# A nanobody against bacterial riboflavin synthase

Target, bacterial riboflavin synthase: MFTGLIEQVGTIERIERREDGLGIRIRCALHPYKLGESIAVNGTCLTVKSFDEQQFEADASLETIDKTNLDSLEEGDRVHLERALALGDRLGGHMVTGHVDGVGSLIGRTPQGDYIRATFEVPRPLAPFLAPKGSISVNGVSLTVNTVAGTRFDVMLVPYTLDETTFGEMAEGAKVNLEVDILAKYVASLMGKPGVDAPEG

Starting nanobody, numbered sequentially along the chain: QVQLQESGGGLVQAGGSLRLSCAASGITIGSSPVAWYRQTPGKQRERIAIINLRGRIKYVDSVKGRFTISRDDAKNTMYLQMNSLIPEDTAVYYCNLFDPAFTGDGDFWGRGTQVTVSS

Here is the predicted structure of the unmutated complex.
Amino acid sequence: MFTGLIEQVGTIERIERREDGLGIRIRCALHPYKLGESIAVNGTCLTVKSFDEQQFEADASLETIDKTNLDSLEEGDRVHLERALALGDRLGGHMVTGHVDGVGSLIGRTPQGDYIRATFEVPRPLAPFLAPKGSISVNGVSLTVNTVAGTRFDVMLVPYTLDETTFGEMAEGAKVNLEVDILAKYVASLMGKPGVDAPEG
Amino acid sequence: QVQLQESGGGLVQAGGSLRLSCAASGITIGSSPVAWYRQTPGKQRERIAIINLRGRIKYVDSVKGRFTISRDDAKNTMYLQMNSLIPEDTAVYYCNLFDPAFTGDGDFWGRGTQVTVSS
Repeated sequence: MFTGLIEQVGTIERIERREDGLGIRIRCALHPYKLGESIAVNGTCLTVKSFDEQQFEADASLETIDKTNLDSLEEGDRVHLERALALGDRLGGHMVTGHVDGVGSLIGRTPQGDYIRATFEVPRPLAPFLAPKGSISVNGVSLTVNTVAGTRFDVMLVPYTLDETTFGEMAEGAKVNLEVDILAKYVASLMGKPGVDAPEG
Repeated sequence: QVQLQESGGGLVQAGGSLRLSCAASGITIGSSPVAWYRQTPGKQRERIAIINLRGRIKYVDSVKGRFTISRDDAKNTMYLQMNSLIPEDTAVYYCNLFDPAFTGDGDFWGRGTQVTVSS
């Protein structure tokens, strides 16, 4: 379980492509508490295989590769990193599972002073889960949805986010991992069931 | 309404020290990221110190070892201790609070306080 408030931007140091998946070595100052712990890499929950003071290694299954932008990574790419929540940690963002729902893209960037308005395109099946003022994870970063139009939404990227993530340098056309808010999934599921009436008004 | 109020700025001789304070009202600092920025005329604001969500502290190289960011949860206040000041530290200093759980723009700023370091 994660918060969508990333701890560090790491660098892909090595990628090993195999028939059964992908091996990744990531250079960072972030240390897992122990082997077998989970780390979100661009919002994708991966299990730590090995680590030291300067890096960790993790494997991604073929299923994970199919559902995420991890297969598009190259050596030298920068990625968002978050360790799994420990007991007693605060939930500062929103509930992020690390299970990516689909891959979208950055389609617009408009500077507004020290801020950037960013527009993203989502796969059509994910559009119903977007709500103004709701939460979404984009490459593992918890963002607040500003407006929604069809399969597009925009966010206001504040200085903290621009400084602490790769969004400050991300180019239009970049592929991003999306995880919709789990609360939106539950609401949509309940509204489709017999016997769940909408409130009057 | 959320307000951040800086205090503690002023004129100081090179080599001297100042302690800036930033009191928050209308919001609890809690575990939210807090930062200090500074701005000289004609330049963009520069983040010089931050306590991020996980409590990690970062400084820009130009202030590392001389400045210390901290916060006091009981007083709902963040601080910047500034030692060994040099004329290049002359700027308007701003405190910043980012509350990622706040709807929309959880990004709050103080009005700024002038720090002037004379040689």

All structures and effects on binding described here were computed, and none was measured.

Design 1. F98N and D107E changed the nanobody's CDR3. F98 had rested against target V158 and Y160, while D107 had hydrogen-bonded to target Y115 and touched V158. The pair was computed to be strongly unfavorable, and the starting sequence remained the working design. No reliable binding mode emerged. Losing an aromatic ring or lengthening the acidic side chain could each have been responsible.

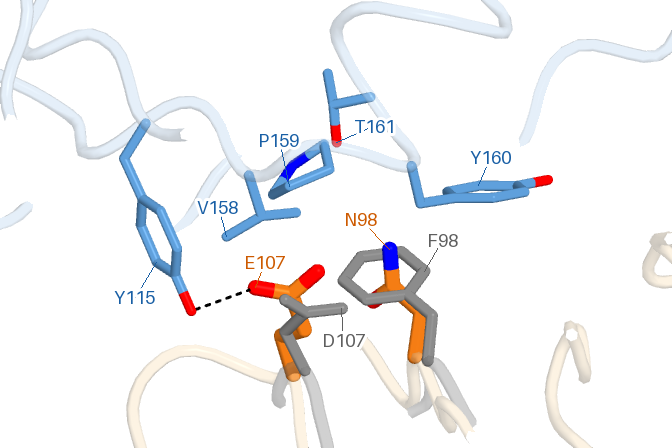
F98N and D107E beside target Y115, V158 and Y160, with old side chains in gray, new ones in orange and target residues in blue. The close-ups each come from a single predicted structure, whose polar contacts are dashed; the discussion ignores those that don't recur across predictions.

Design 2. P33L replaced a CDR1 proline that lay against target Y160. It came out behind in the prediction and was dropped. The nanobody could not be placed with confidence, perhaps because leucine needed more room than Y160 left.

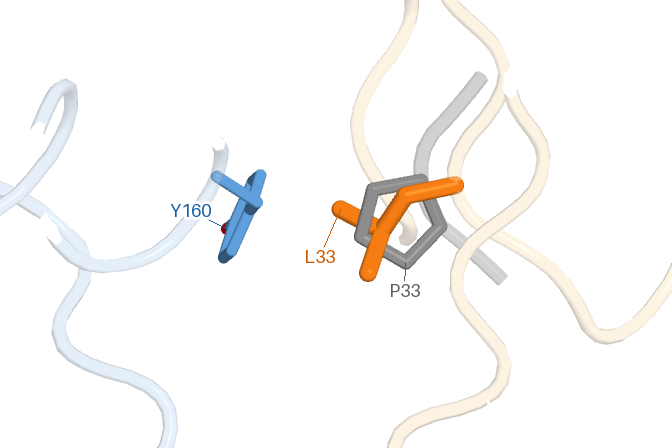
P33L beside target Y160.

Design 3. F98Y and A101Y introduced two tyrosines into CDR3. F98 had touched target V158 and Y160, and A101 had shared a backbone hydrogen bond with target G92. The combination was predicted to be beneficial and became the working design. Y98 kept both contacts, Y101 lay along target R90, L91 and G92, and the nanobody's L53 gained a backbone hydrogen bond to Y160. The added contact surface may have helped, though neither replacement was tested alone.

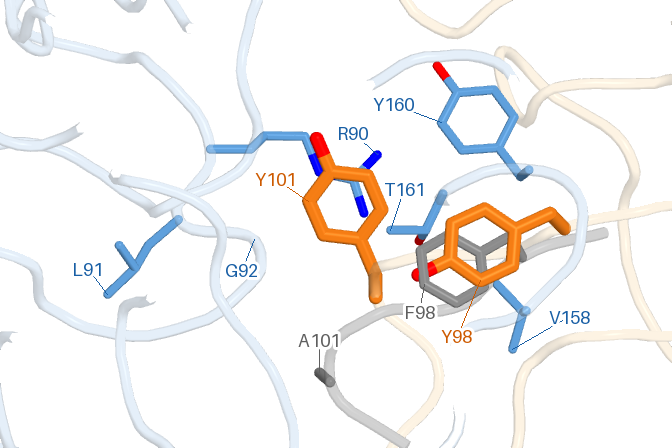
F98Y and A101Y with target R90, L91, G92, V158 and Y160.

Design 4. N52K was combined with Y98F. N52, in CDR2, had touched target Y160 and hydrogen-bonded to target E164, and Y98 had contacted V158 and Y160. The prediction was neutral, so the working design stood. K52 formed a salt bridge with E164 while the nanobody's K58 lost its own, apparently an even trade. F98 kept the tyrosine's contacts, suggesting that the ring mattered more than the hydroxyl.

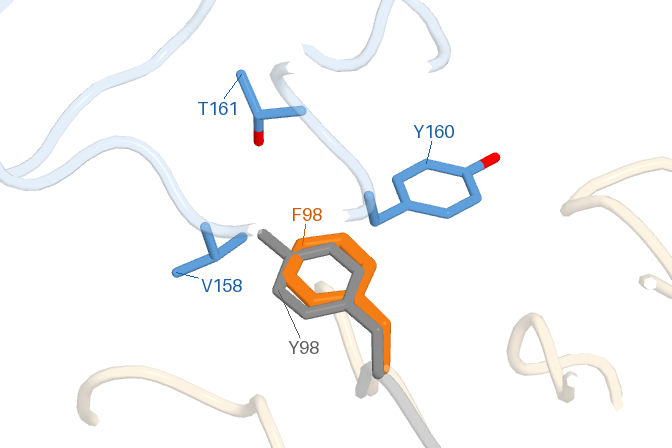
Y98F beside target V158, Y160 and T161.

Design 5. P33A shrank the CDR1 residue facing target Y160, and T103E changed a CDR3 residue with no persistent target contact. This design scored above the working design and took its place. A33 still touched Y160, E103 found no steady partner, and the nanobody's R54 lost its salt bridge with target E7. Alanine may have fitted more easily against the ring, but the contacts did not explain the gain or show which replacement produced it.

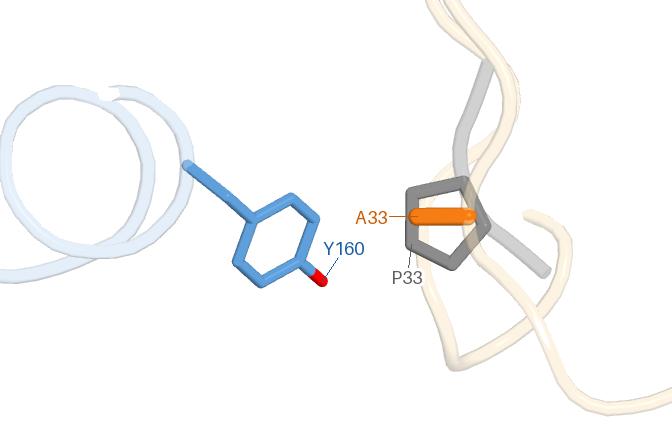
P33A beside target Y160.

Design 6. N52D was paired with P100K in CDR3. N52 had contacted target Y160 and E164, and P100 had rested on target L5. Together they were predicted to be neutral and were not kept. D52 put a negative charge near E164, while K100 hydrogen-bonded to the backbone of target S142. The nanobody's R56 and D105 gained hydrogen bonds to the target's E7 backbone and T144, respectively, and Y101 left R90. The new bonds may have offset the charge repulsion.

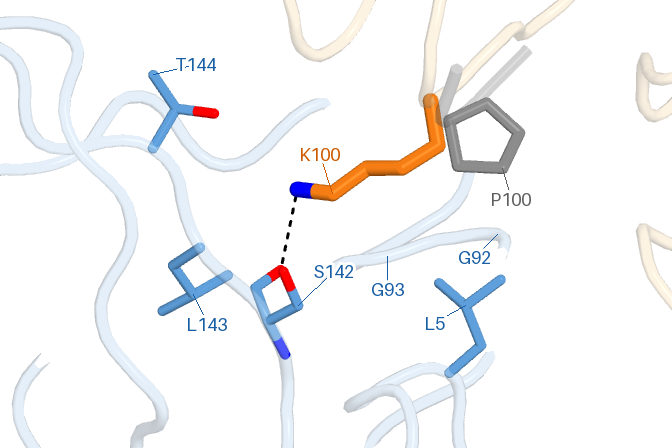
P100K with target L5, G92, S142 and T144.

Design 7. S31T altered a CDR1 residue that grazed target R90, and Y98I removed the ring lying against target V158 and Y160. The result was computed to be unfavorable and was set aside. T31 remained marginal, and I98 reached Y160 but not V158. New contacts from framework Y37, Q44 and W109 did not compensate, so weaker packing at position 98 was a plausible cause.

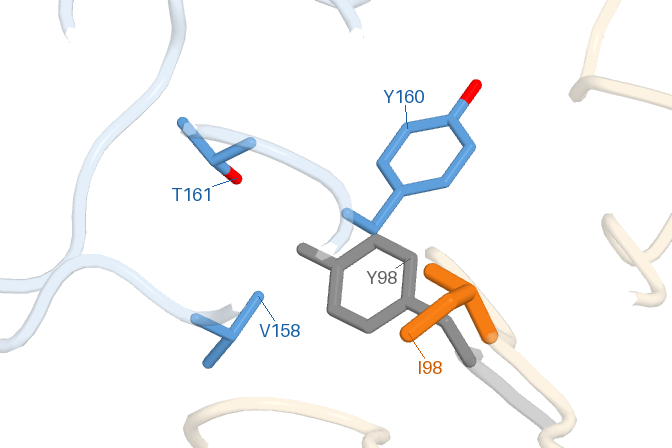
Y98I beside target V158, Y160 and T161.

Design 8. F102W enlarged a CDR3 residue that had no lasting contact with the target. The prediction was essentially unchanged, and F102 stayed. Tryptophan found no steady partner either, which probably left its extra surface unused.

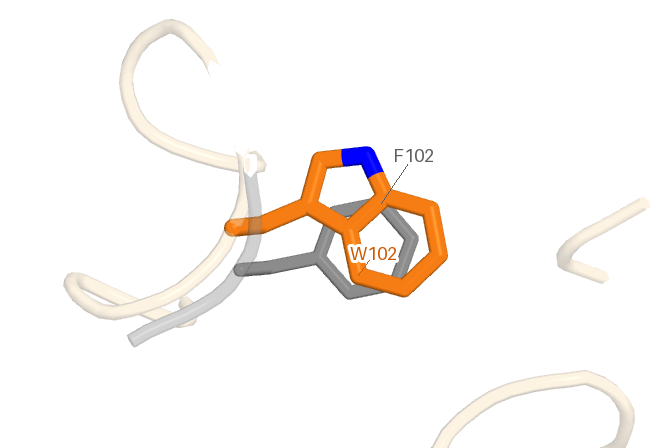
F102W, with no target residue near enough to be drawn.

Design 9. N52M and Y98I replaced two neighbors of target Y160, of which N52 had also hydrogen-bonded to target E164 and Y98 had touched V158. They were predicted to destabilize the complex greatly and were discarded. M52 touched only E164, without a hydrogen bond, I98 missed V158, and the nanobody's L53 lost its backbone bond to Y160. Loosening the hold around Y160 probably outweighed new polar contacts from the nanobody's R54 and W109.

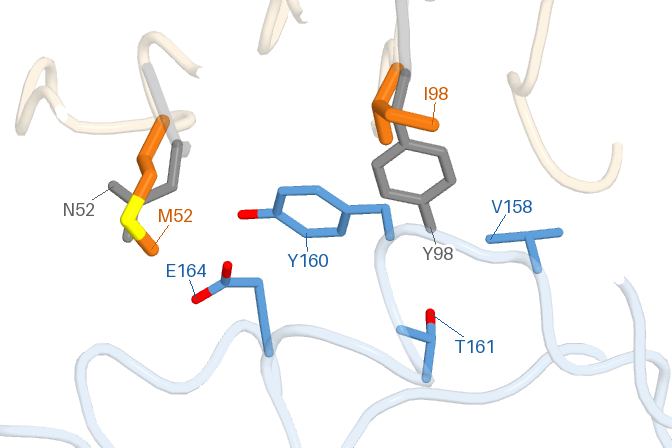
N52M and Y98I with target V158, Y160 and E164.

Design 10. R54D reversed a charge in CDR2 and was accompanied by Y98L. R54 had hydrogen-bonded to the backbone of target L5, lain against E7 and formed a salt bridge with E82, while Y98 had touched target V158 and Y160. The design scored far below the working design and was dropped. D54 only brushed E7, L98 missed V158, and the nanobody's L53 lost its bond to Y160. Aspartate likely suited the acidic patch poorly, although the leucine may have shared the cost.

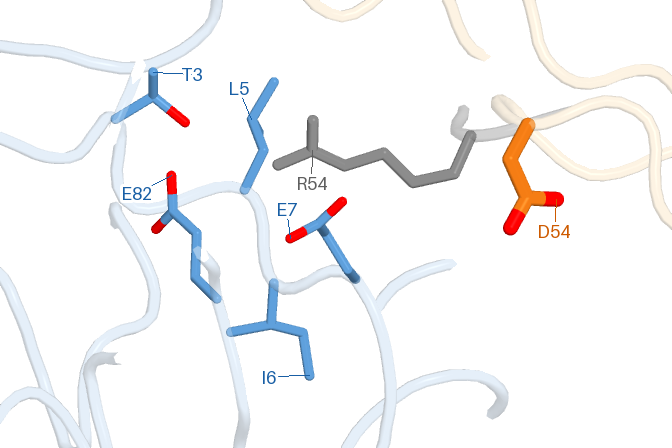
R54D with target L5, E7 and E82.

Design 11. R54G and R56G removed two CDR2 arginines. R54 had engaged target L5, E7 and E82, whereas R56 had only skimmed target Q8. The pair was predicted to be strongly deleterious, and both arginines were retained. Neither glycine held a steady contact, and the nanobody shifted on the target. Losing the better-connected R54 was the likelier cause, though two glycines could also have loosened the loop.

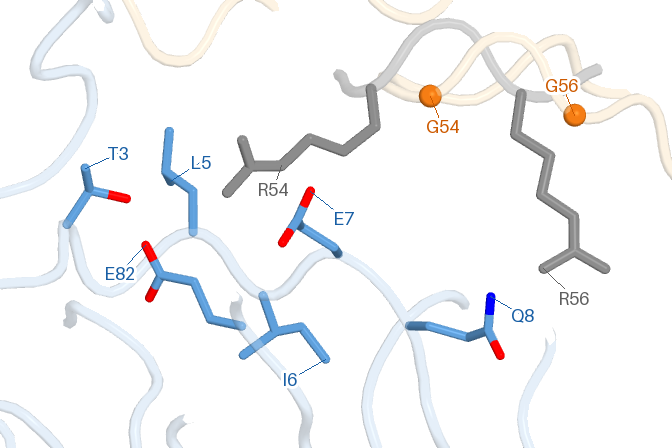
R54G and R56G with target L5, E7, Q8 and E82.

Design 12. D105L replaced a CDR3 aspartate that touched target V158. It came out ahead in the prediction and was carried forward as the working design. L105 contacted target Y115 and M156 as well as V158, although the nanobody's Y101 lost contact with R90. This single replacement probably helped by covering a hydrophobic patch with a nonpolar side chain instead of a charged one.

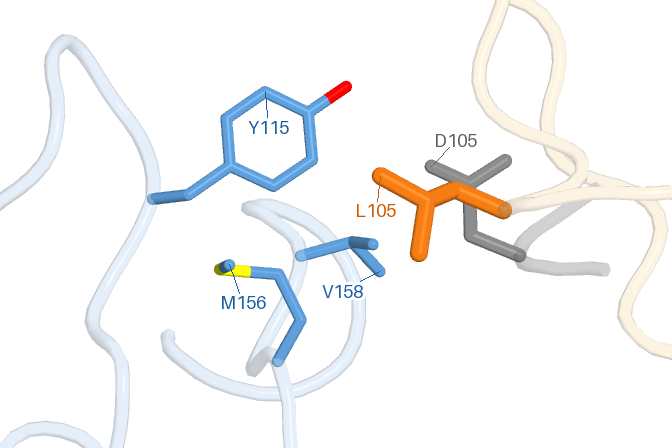
D105L with target Y115, M156 and V158.

Design 13. N52V and Y98H were made together. Both old residues had touched target Y160, with N52 also bonding to E164 and Y98 reaching V158. The prediction placed this design behind the working design, which was kept. V52 and H98 each retained only the Y160 contact. Valine could not hydrogen-bond to E164, and histidine's smaller, more polar ring seemed a poor partner for V158.

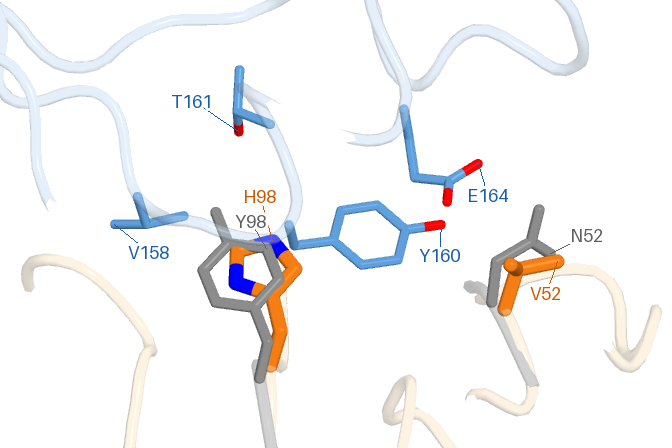
N52V and Y98H with target V158, Y160 and E164.

Design 14. Y98F was combined with L105P. Y98 had lain against target V158 and Y160, and L105 against target Y115, M156 and V158. The replacements were computed to be unfavorable and were not adopted. F98 preserved both contacts, but P105 reached only Y115. Reduced coverage of the hydrophobic patch, perhaps with a stiffer loop, was the likely reason.

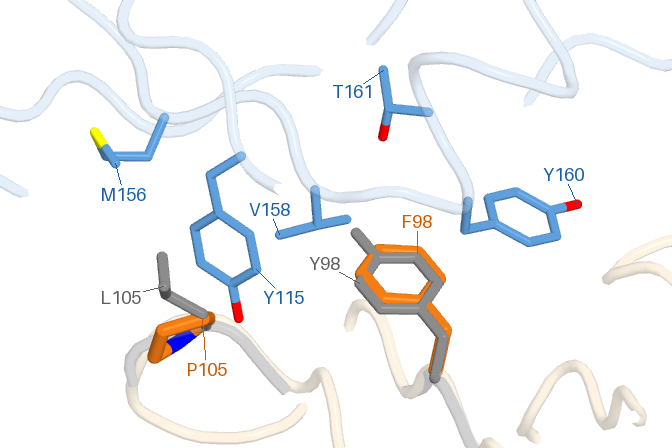
Y98F and L105P with target Y115, M156, V158 and Y160.

Design 15. A33E and Y98F changed two residues touching target Y160, the second of which also touched V158. The design came out far behind in the prediction and was abandoned. The model gave no dependable arrangement of the complex. Since F98 had kept its contacts in other designs, suspicion fell on glutamate, a larger, charged residue where leucine had also fared poorly.

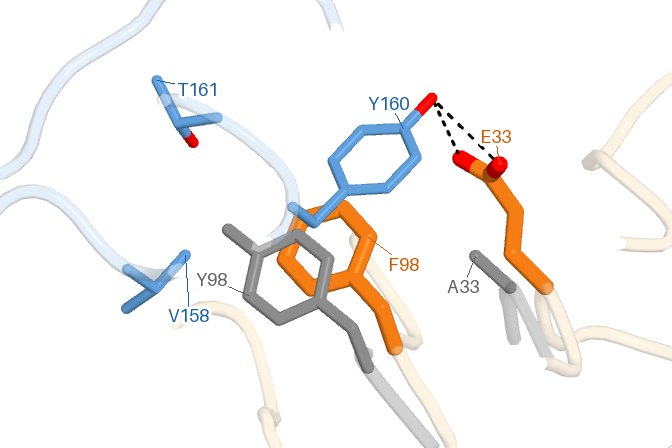
A33E and Y98F with target V158, Y160 and T161.

Design 16. Y98V and D107V placed two valines in CDR3. Y98 had contacted target V158 and Y160, and D107 had touched V158 and hydrogen-bonded to target Y115. They were predicted to destabilize the complex, leaving the working design unchanged. V98 kept only Y160 and V107 only V158, while the nanobody's L105 came away from Y115, M156 and V158. The original pair may therefore have helped position the loop.

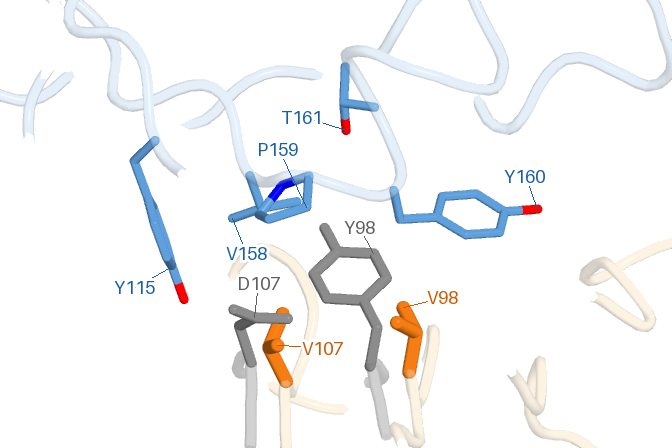
Y98V and D107V with target Y115, V158 and Y160.

Design 17. R56T shortened a CDR2 residue in glancing contact with target Q8 and A29. It was predicted to be neutral and was not carried forward. T56 made no persistent contact, suggesting that the arginine contributed little and supporting R54 as the more important loss in design 11.

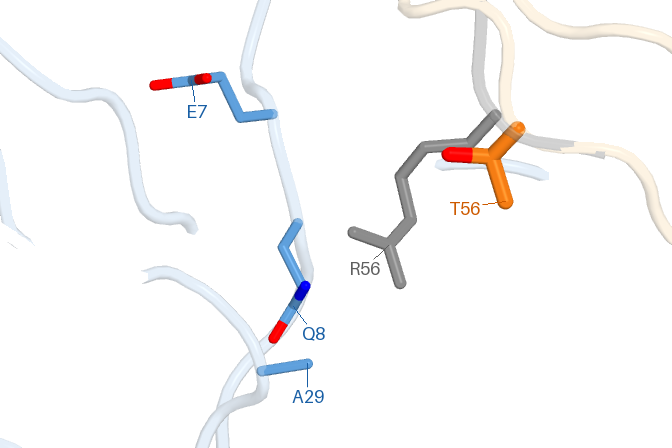
R56T with target E7, Q8 and A29.

Design 18. A33P restored the proline beside target Y160, and L105G removed the side chain covering target Y115, M156 and V158. The pair scored far below the working design and was dropped. P33 still touched Y160, but G105 had no steady contact, and the nanobody's R54 traded its salt bridge with E82 for one with E7. Uncovering the hydrophobic patch probably contributed, though its effect could not be separated from the proline's.

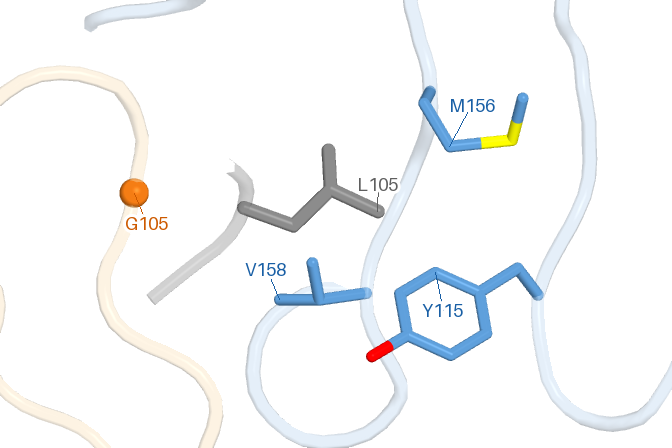
L105G with target Y115, M156 and V158.

Design 12 was the best overall. It carried P33A, F98Y, A101Y, T103E and D105L, and came out far ahead of the start, with a confidently predicted interface.

Final nanobody: QVQLQESGGGLVQAGGSLRLSCAASGITIGSSAVAWYRQTPGKQRERIAIINLRGRIKYVDSVKGRFTISRDDAKNTMYLQMNSLIPEDTAVYYCNLYDPYFEGLGDFWGRGTQVTVSS

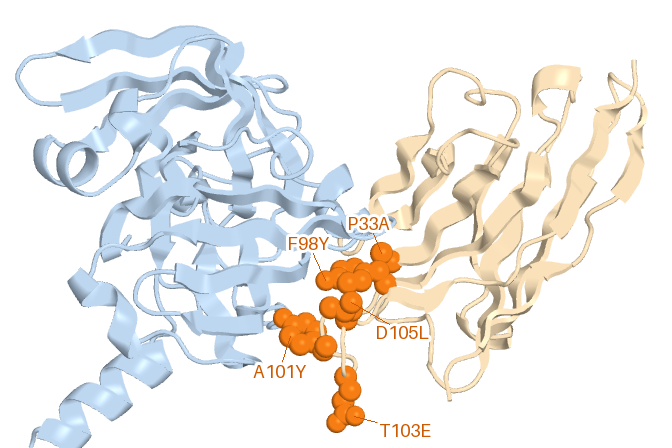
The final complex, with the target in pale blue, the nanobody in pale orange and side chains that differ from the start as orange spheres.

The predictions favored an interface centered on target Y160 and the neighboring hydrophobic patch of Y115, M156 and V158. On the nanobody, they favored a small residue such as alanine at position 33, tyrosine or phenylalanine at 98 to span V158 and Y160, and leucine at 105 to cover the patch. I50 and L53 also lay against Y160, W109 met target P159, and P100 and Y101 reached target L5 and G92, respectively.

Around this core, the favored designs kept polar partners: the nanobody's D107 for target Y115, N52, R47 and K58 for target E164, R45 for target D114, and R54 for the acidic patch at target E7 and E82. Nanobody positions 56 and 102 tolerated the replacements tried. The predictions argued against leucine or glutamate at 33, aliphatic or smaller polar residues at 98, nonpolar residues at 52, proline or glycine at 105, and loss of R54 or D107, although most of these were tested only alongside a second replacement.